Client: How does an antibody grip a site made mostly of loops, where small residues leave the backbone exposed and acidic and basic side chains lie close together? My target is an archaeal TIGR04076 family protein, and my binder is an Fv.

Target: MEILLKNVYVGIFINHVFYQDAVIEMIDMHEVKITVLKRFHPSDVFEKSPATPVEPMGACGAFADGQEFISKGGVMPKEFPCTTAWITLYPNVRVLSFGGDIPWFKEKRVSITCCPDGLRPVIFKVERI

Starting design: VH: QVQLQESGPGLVKPSETLSLTCTVSGFSISSYHWHWVRQAPGKGLEWLGVIYENGATNYNTPFTSRLTISVDTSKNQFSLKLSSVTAADTAVYYCARKNGSAFDHWGQGTLVTVSS VL: EIVLTQSPDFQSVTPKEKVTITCRASQSISKDFHWYQQKPDQSPKLLIKHATTLQSGIPSRFSGSGSGTDFTLTINSLEAEDAATYYCQQVAAFPLTFGQGTKLEIK

The two are predicted to dock like this:
């Protein structure tokens, strides 16, 4: 019942947050902090690049080391500079924002993941706060 | 060939808004990250902020309340607005393209003087 | 904020001599570091990217070295047109920052 009503809220308010019979049951949506832990240079990943970039590459210029972002309601932060990286972060953000934990880490509330760039990945820590 | 050109008023009164436009030719503005940098007379370079292809922005800390960078993809232009200017905002303003992590193309720069 | 400190602030140099300019970062920035040249009344021009990679079209007398916190720009045989102000830049952390500049003059 509770889970079904929470899912209905979205479509409706809908109707206004659907506050009548199905009180807007706050799905326990936590804020999620995203931290840039490390940006790899291609030479950190491969001694010899498996493909030749059109221009010489360094680490990703969209992010800086230690940069932080907050996702509210499971949504990409307004200042998040790379939609492609968001696509790979989103599954982790969604699990954590609903109060879930990533089962292969001993620590609760965290995931370590990366952007989809295989030549110079950016490593992120994703934390429920 | 990529070219950048700043345009806008060279004189702005204190407390008003400084407004500049950078016109980009040779490449689609949607393909790179676009920056504003300024240089007060006789001083060094100061990074102001960036706009990304998805419209997200990042501003240097002293400017977060006064600076707006925006893009008009239909005109292949991006713009700077700096509100509540003072004499300290007198500078040459440059637009620049970031390719990878370096600024490989710069506009000519335009002097903006803040004076009564 | 990462501070970049250049040395010297100013240098007067005889043509054909070797010139060395240093830039020190307040924390490690790996090779997220670039050098720019700015001649009087001109916009900056990219010289060296990623600390060591010479930009296309820049004379081979320019070179860069370093990683981490200590970086060096070298001009092996100074030409008259090399009289300019040189800036280092870091892009490892926001805000992006430049060194204070090193002005080279010809004697």
């Amino acid at each position: 019942m509770e889970i079904l009503l929470k899912n209905v809220y979205v479509g409706i308010f809908i109707n206004h947050v659907f506050y009548q019979d199905a009180v807007i049951e706050m799905i326990d949506m936590h804020e999620v902090k995203i931290t840039v832990l490390k940006r790899f240079h291609p030479s950190d990943v491969f001694e010899k690049s498996p493909a030749t970039p059109v221009e010489p590459m360094g680490a990703c210029g969209a992010f800086a080391d230690g940069q932080e972002f907050i996702s509210k309601g499971g949504v990409m932060p307004k200042e998040f500079p790379c939609t492609t990286a968001w696509i790979t972060l989103y599954p982790n953000v969604r699990v954590l924002s609903f109060g879930g934990d990533i089962p292969w880490f001993k620590e609760k509330r965290v995931s370590i993941t990366c952007c989809p760039d295989g030549l110079r990945p950016v490593i992120f820590k994703v934390e429920r706060i | 060939q990529v070219q950048l050109q700043e345009s806008g008023p060279g004189l702005v009164k204190p407390s008003e808004t400084l407004s500049l436009t950078c016109t980009v030719s040779g490449f689609s503005i949607s393909s790179y990250h676009w920056h504003w940098v300024r240089q007060a007379p006789g001083k060094g370079l100061e990074w102001l902020g960036v706009i990304y292809e998805n419209g997200a922005t990042n501003y240097n800390t002293p400017f977060t309340s006064r600076l707006t960078i925006s893009v008009d993809t239909s005109k292949n232009q991006f713009s700077l607005k700096l509100s509540s200017v003072t004499a300290a905002d007198t500078a040459v303003y440059y637009c620049a393209r970031k390719n990878g992590s370096a600024f490989d193309h710069w506009g000519q720069g335009t002097l903006v003087t803040v004076s009564s | 904020e990462i501070v970049l400190t250049q040395s010297p602030d100013f240098q007067s140099v005889t043509p054909k001599e070797k010139v060395t300019i240093t830039c020190r970062a307040s924390q490690s920035i790996s090779k997220d570091f670039h050098w720019y040249q700015q001649k009087p009344d001109q916009s900056p021009k990219l010289l060296i990217k990623h600390a060591t990679t010479l930009q296309s079209g820049i004379p081979s007398r320019f070179s860069g070295s370093g990683s981490g916190t200590d970086f060096t720009l070298t001009i092996n045989s100074l030409e008259a047109e090399d009289a300019a102000t040189y800036y280092c830049q870091q892009v490892a952390a926001f805000p992006l920052t430049f060194g204070q500049g090193t002005k080279l003059e010809i004697k």

Consultant: It has to reconcile shape, hydrogen bonding and charge. The structures and binding effects here are computed, so treat them as plausible guesses rather than measurements. Each candidate is compared with the template, the best design so far, and numbering is sequential along each chain.

Client: Suppose the template acquires VL A93→R. Which way does binding move?

Consultant: Sharply upward, in the prediction. In CDR-L3, alanine only grazes target A64, whereas arginine lies against target D65 and hydrogen-bonds to its backbone. A long, positive side chain plausibly suits this acidic spot, although no salt bridge appears. This candidate becomes the template.

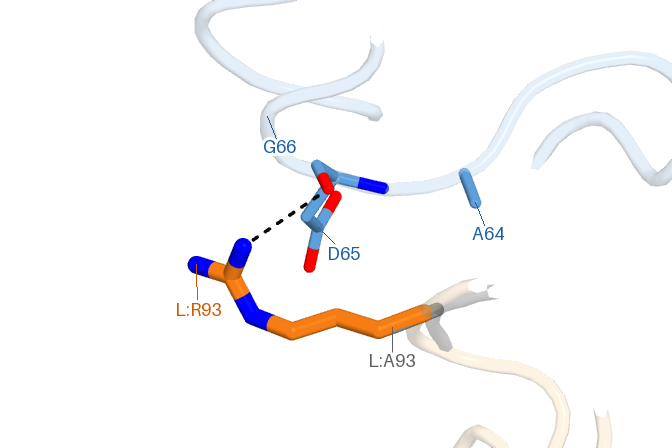
VL A93→R beside target A64, D65 and G66, with the old side chain gray, the new one orange and target residues blue. These views use one predicted model apiece and draw its polar contacts as dashes; some don't hold up in repeat predictions, and the text doesn't count them.

Client: Is VH N58→V a favourable swap?

Consultant: It is predicted to be neutral, so the template stays. Either residue at this CDR-H2 position merely brushes target Q67, which suggests little depends on it. VH K98 stops resting against target G61, at no evident cost.

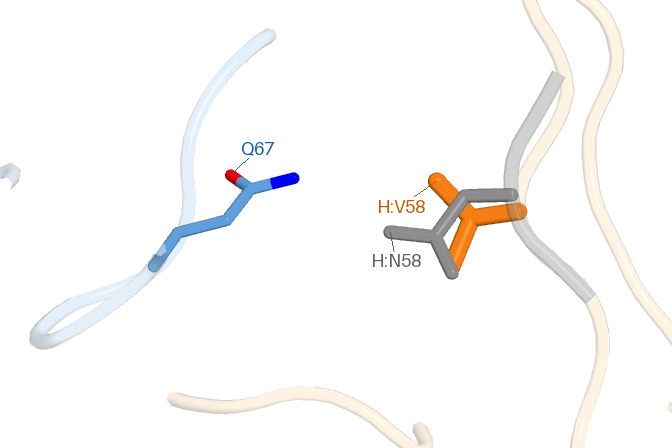
VH N58→V beside target Q67.

Client: Is binding impaired by VH N54→G?

Consultant: Yes, predicted binding is severely impaired. This CDR-H2 asparagine hydrogen-bonds to the backbone of target F80, and with glycine the antibody has no reliable placement. Losing the amide and loosening the loop could both contribute.

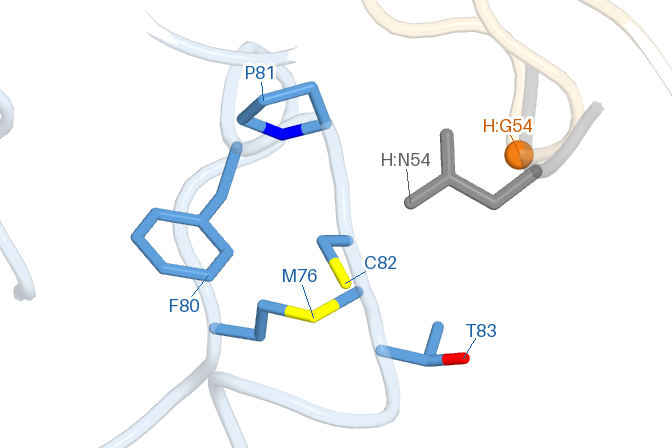
VH N54→G with target F80, P81, C82 and T83.

Client: How does binding shift with VL K31→S?

Consultant: It is expected to weaken. The CDR-L1 lysine skims target H41 and S43, while serine skims only H41. Neighbouring VL D32 loses its hydrogen bond to target H41, and VH K98 comes off target G61, so the cost may be indirect.

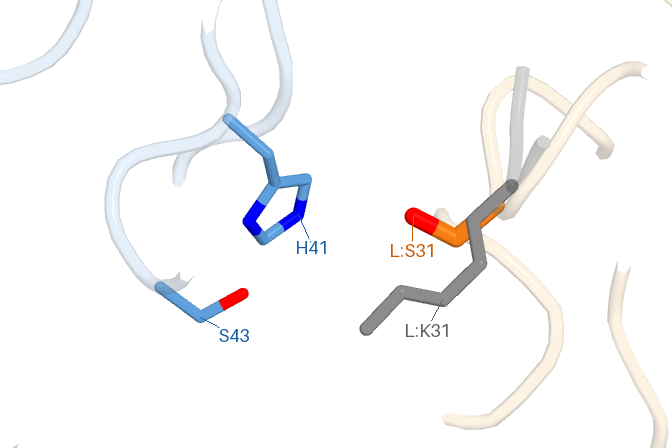
VL K31→S near target H41 and S43.

Client: Is the target held less tightly after VL F94→N?

Consultant: Yes, less tightly, as modelled. The CDR-L3 ring rests on target A64 and Q67, but asparagine reaches only A64. VL H50 also loses its packing against target M57 and its hydrogen bond to the target G58 backbone. The broad ring probably helps seat VL as a whole.

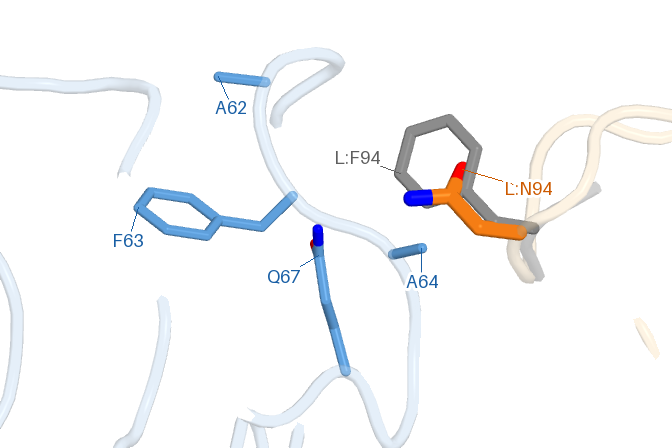
VL F94→N with target A62, F63, A64 and Q67.

Client: If the template takes VH A56→M + N99→R, where does binding go?

Consultant: Steeply downward, by prediction. In the template, VH A56 in CDR-H2 sits against target E79, and VH N99 in CDR-H3 hydrogen-bonds to target E55. The candidate gives no trustworthy complex, so I cannot describe new contacts or divide the blame.

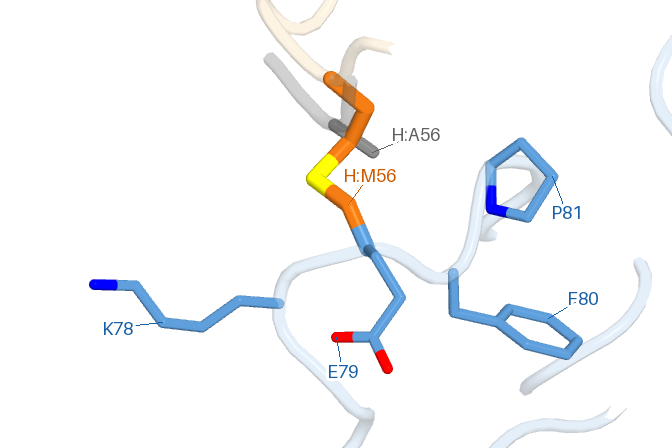
VH A56→M near target K78, E79, F80 and P81.

Client: Does VH Y52→I + G100→T favour binding?

Consultant: No, it is computed to be very unfavourable. VH Y52 in CDR-H2 contacts target A62 and P81 and hydrogen-bonds to the A62 backbone, while VH G100 in CDR-H3 just grazes target G61. No dependable binding arrangement emerges afterwards. Losing the tyrosine is a plausible cause, but this pair does not isolate it.

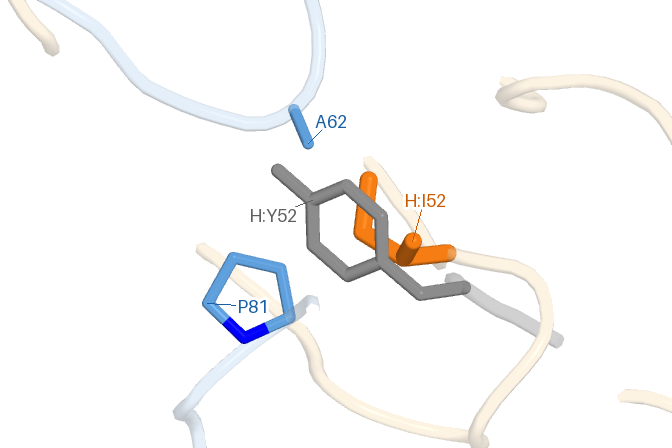
VH Y52→I beside target A62 and P81.

Client: Does VL A92→G + R93→A impair binding?

Consultant: Yes, modelled binding suffers. The backbone-to-backbone hydrogen bond between VL A92 and target D65 disappears, as does the arginine's hold on D65, leaving only glancing contacts. VL D32 also loses its bond to target H41. Undoing the earlier arginine gain probably matters, and glycine's own share is unclear.

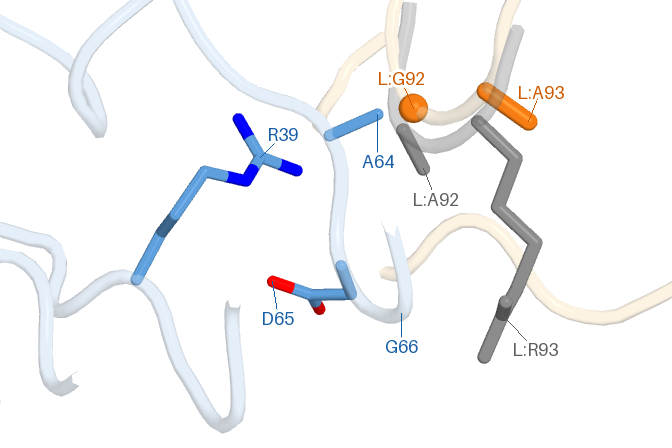
VL A92→G + R93→A with target R39, A64, D65 and G66.

Client: What shift in binding follows VH Y52→M?

Consultant: A large predicted weakening, with no convincing placement on the target. This time the tyrosine is replaced alone. Methionine is hydrophobic but lacks the flat ring and hydroxyl, so I infer that the surface at target A62 and P81 needs packing and hydrogen bonding together. Isoleucine cannot supply that combination either.

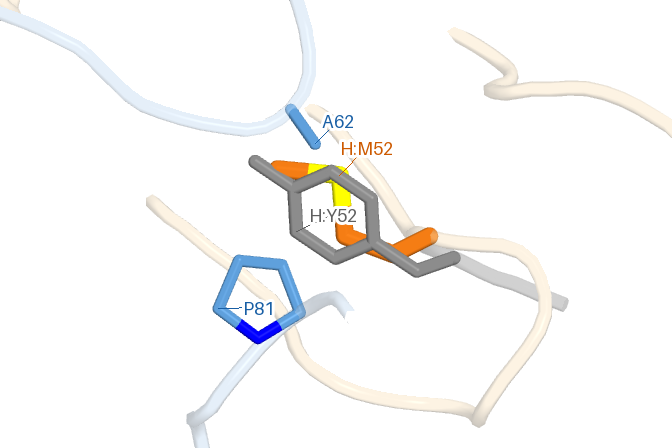
VH Y52→M beside target A62 and P81.

Client: Is the target bound less tightly with VL A92→L?

Consultant: Yes, far less tightly in the prediction. Alanine bonds to target D65 through its backbone, which leucine could do in principle, yet the complex becomes too uncertain to read. Extra bulk may be hard to accommodate in this part of CDR-L3.

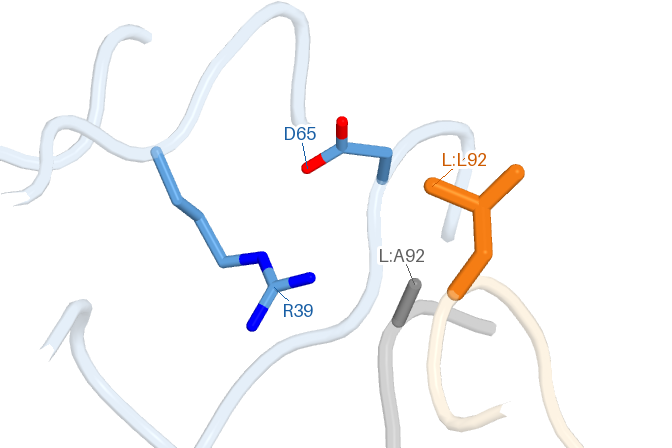
VL A92→L near target R39 and D65.

Client: Imagine VL K31→L in the template. Which direction does binding take?

Consultant: Far downward, as computed, and no reliable pose remains. Lysine's faint contacts with target H41 and S43 do not explain so large a loss. Since serine also falls short, the positive charge may matter, perhaps by balancing nearby acidic groups.

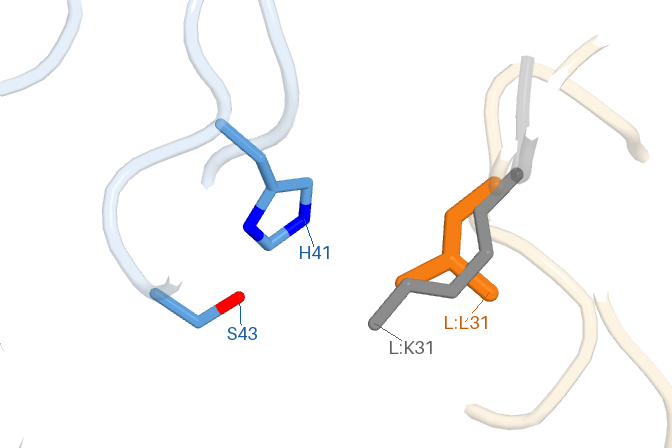
VL K31→L near target H41 and S43.

Client: Can you say whether VH S101→D is favourable?

Consultant: Neither favourable nor harmful, the prediction says. In CDR-H3, serine brushes target G61, and aspartate extends that light touch to target G58 and A59 without forming a bond. VH K98 again loses its packing against target G61. The template is unchanged.

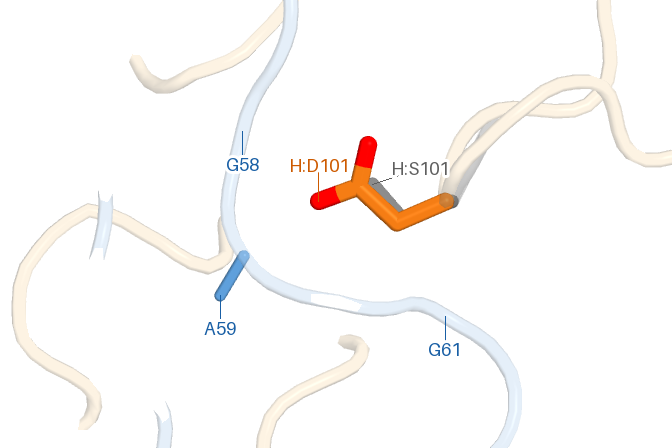
VH S101→D with target G58, A59 and G61.

Client: Is binding harmed by VH N99→R + A102→Y?

Consultant: Not at all; it is predicted to improve, and both swaps enter the template. VH R99 lies against target E55 in place of asparagine's hydrogen bond. VH Y102, also in CDR-H3, lightly reaches target E55 and P56, where alanine has no consistent contact. VH K98 gives up its packing on target G61.

Arginine near glutamate makes electrostatic sense, but neither swap can claim the gain alone. Since arginine is tolerated here, suspicion in the earlier pair leans toward VH A56→M.

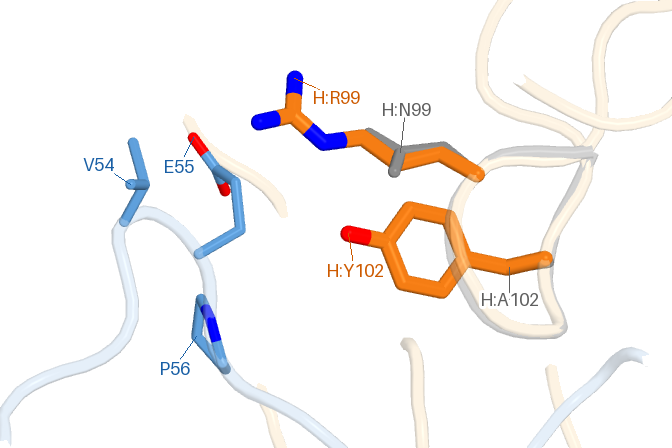
VH N99→R + A102→Y beside target V54, E55 and P56.

Client: How does binding respond if the binder takes on VL H50→Y?

Consultant: It is expected to strengthen, and the swap is carried forward. Both CDR-L2 residues rest on target M57 and G58 and hydrogen-bond to the G58 backbone. A backbone hydrogen bond from VL A92 to target R39 is even lost, so the contacts do not explain the gain. The larger ring may simply fit this loop better.

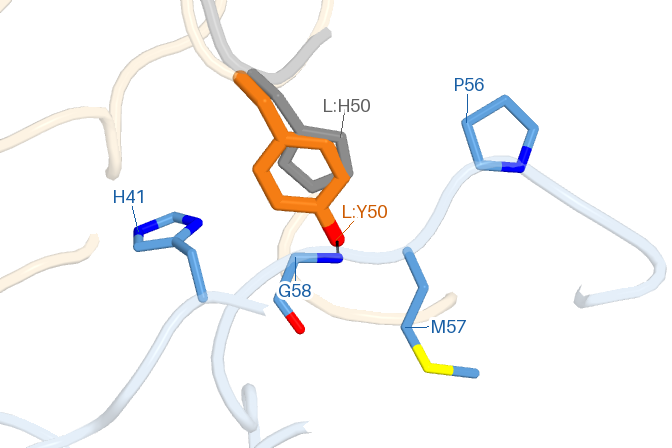
VL H50→Y with target H41, P56, M57 and G58.

Client: Is the grip looser after VH K98→R + Y102→F?

Consultant: Yes, the modelled grip is looser. In CDR-H3, arginine keeps lysine's hydrogen bond to the target G61 backbone and adds packing there, while phenylalanine loses tyrosine's light contacts. Target E55 gains a salt bridge to VH R99 but loses one to the framework residue VL K49, and VH H33 leaves target A62. The rearrangement seems a poor trade, whichever swap drives it.

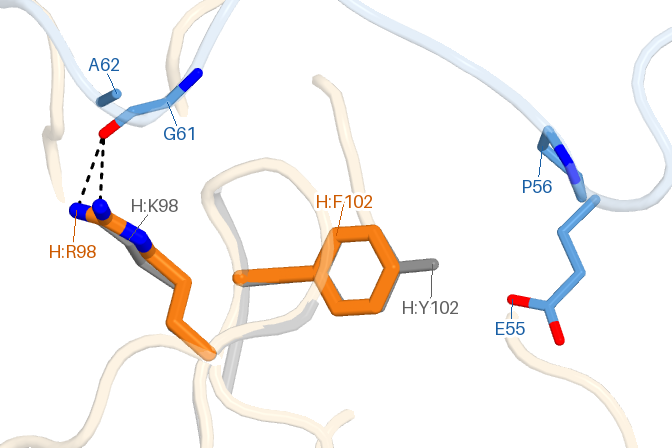
VH K98→R + Y102→F with target E55, P56, G61 and A62.

Client: Supposing VL S30→T + A92→L, which way does binding move?

Consultant: A long way down, by prediction. In CDR-L1, threonine loses serine's faint touch on target H41, although VL K31 now leans on that histidine. Leucine keeps the backbone bond to target D65 and adds packing. VL D32 escapes the like charge of target D65 but loses its bond to target H41, and target E55 again switches its salt bridge from VL K49 to VH R99. Leucine also fares badly alone, so it is the likelier cause, perhaps by displacing its neighbours.

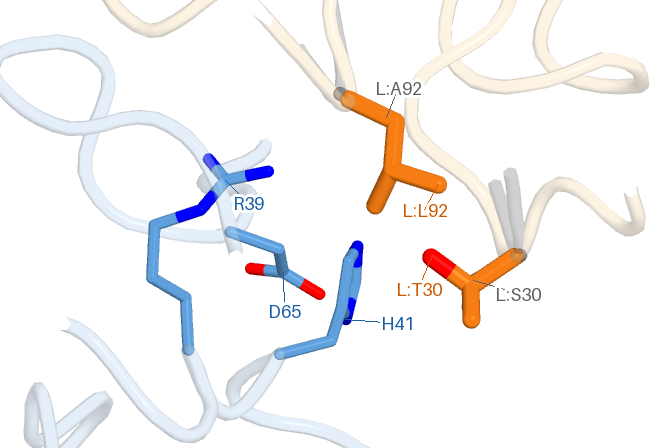
VL S30→T + A92→L near target R39, H41 and D65.

Client: Is VH H33→F + G100→D a favourable change?

Consultant: Yes, it is computed to be favourable, and it becomes the template. In CDR-H1, phenylalanine covers target G61 as well as A62, which histidine already contacts. Where glycine hardly meets target G61, aspartate hydrogen-bonds to that backbone and forms a salt bridge with target R120. Both look useful, but their contributions cannot be separated.

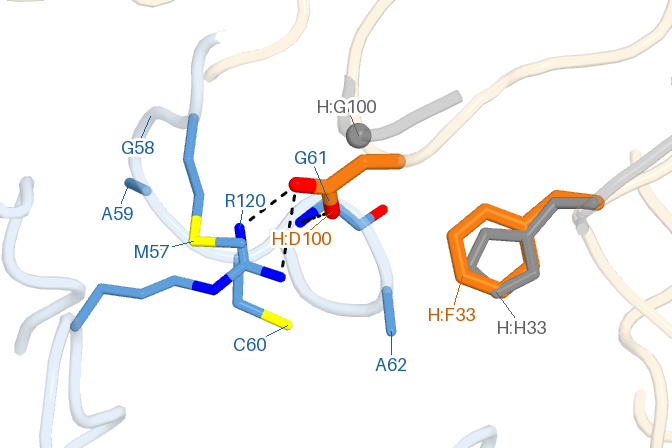
VH H33→F + G100→D with target G61, A62, R120 and nearby residues.

Client: Which design comes out best overall?

Consultant: That one, which is predicted to bind far better than the start and has a confidently modelled interface. It carries VH H33→F + N99→R + G100→D + A102→Y and VL H50→Y + A93→R.

Final design: VH: QVQLQESGPGLVKPSETLSLTCTVSGFSISSYFWHWVRQAPGKGLEWLGVIYENGATNYNTPFTSRLTISVDTSKNQFSLKLSSVTAADTAVYYCARKRDSYFDHWGQGTLVTVSS VL: EIVLTQSPDFQSVTPKEKVTITCRASQSISKDFHWYQQKPDQSPKLLIKYATTLQSGIPSRFSGSGSGTDFTLTINSLEAEDAATYYCQQVARFPLTFGQGTKLEIK

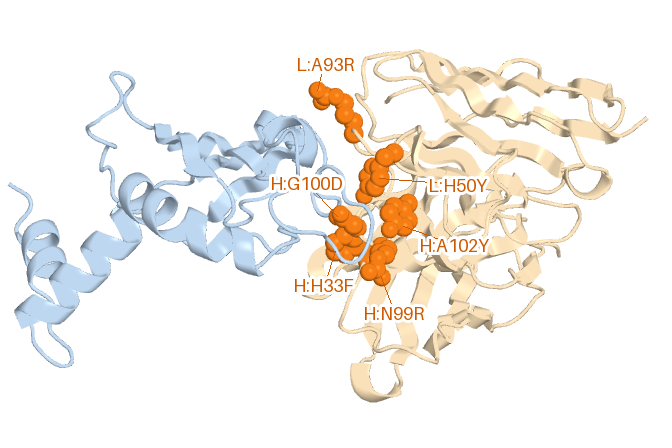
The whole final complex, with the target pale blue, the binder pale orange and side chains that differ from the start as orange spheres.

Client: What does this target want from a binder?

Consultant: The predictions favour aromatic rings laid over its loops, together with hydrogen bonds to its exposed backbone. Single swaps support VH Y52 on target A62 and P81, VL Y50 on target M57 and G58, VL F94 on target A64 and Q67, and the amide of VH N54 at target F80.

They also favour matched charges, most clearly VL R93 at target D65. The best design places VL K49 and VH R99 by target E55, VL D32 by target R39, and VH D100 by target R120. However, VL K49 and D32 are never varied, and VH F33, R99, D100 and Y102 have support only in pairs.

VH N58 and S101 each tolerate the swap tried. The predictions argue against removing the lysine at VL 31, adding bulk at VL 92 and possibly VH 56, or giving up the rings at VH 52 and VL 94 or the amide at VH 54.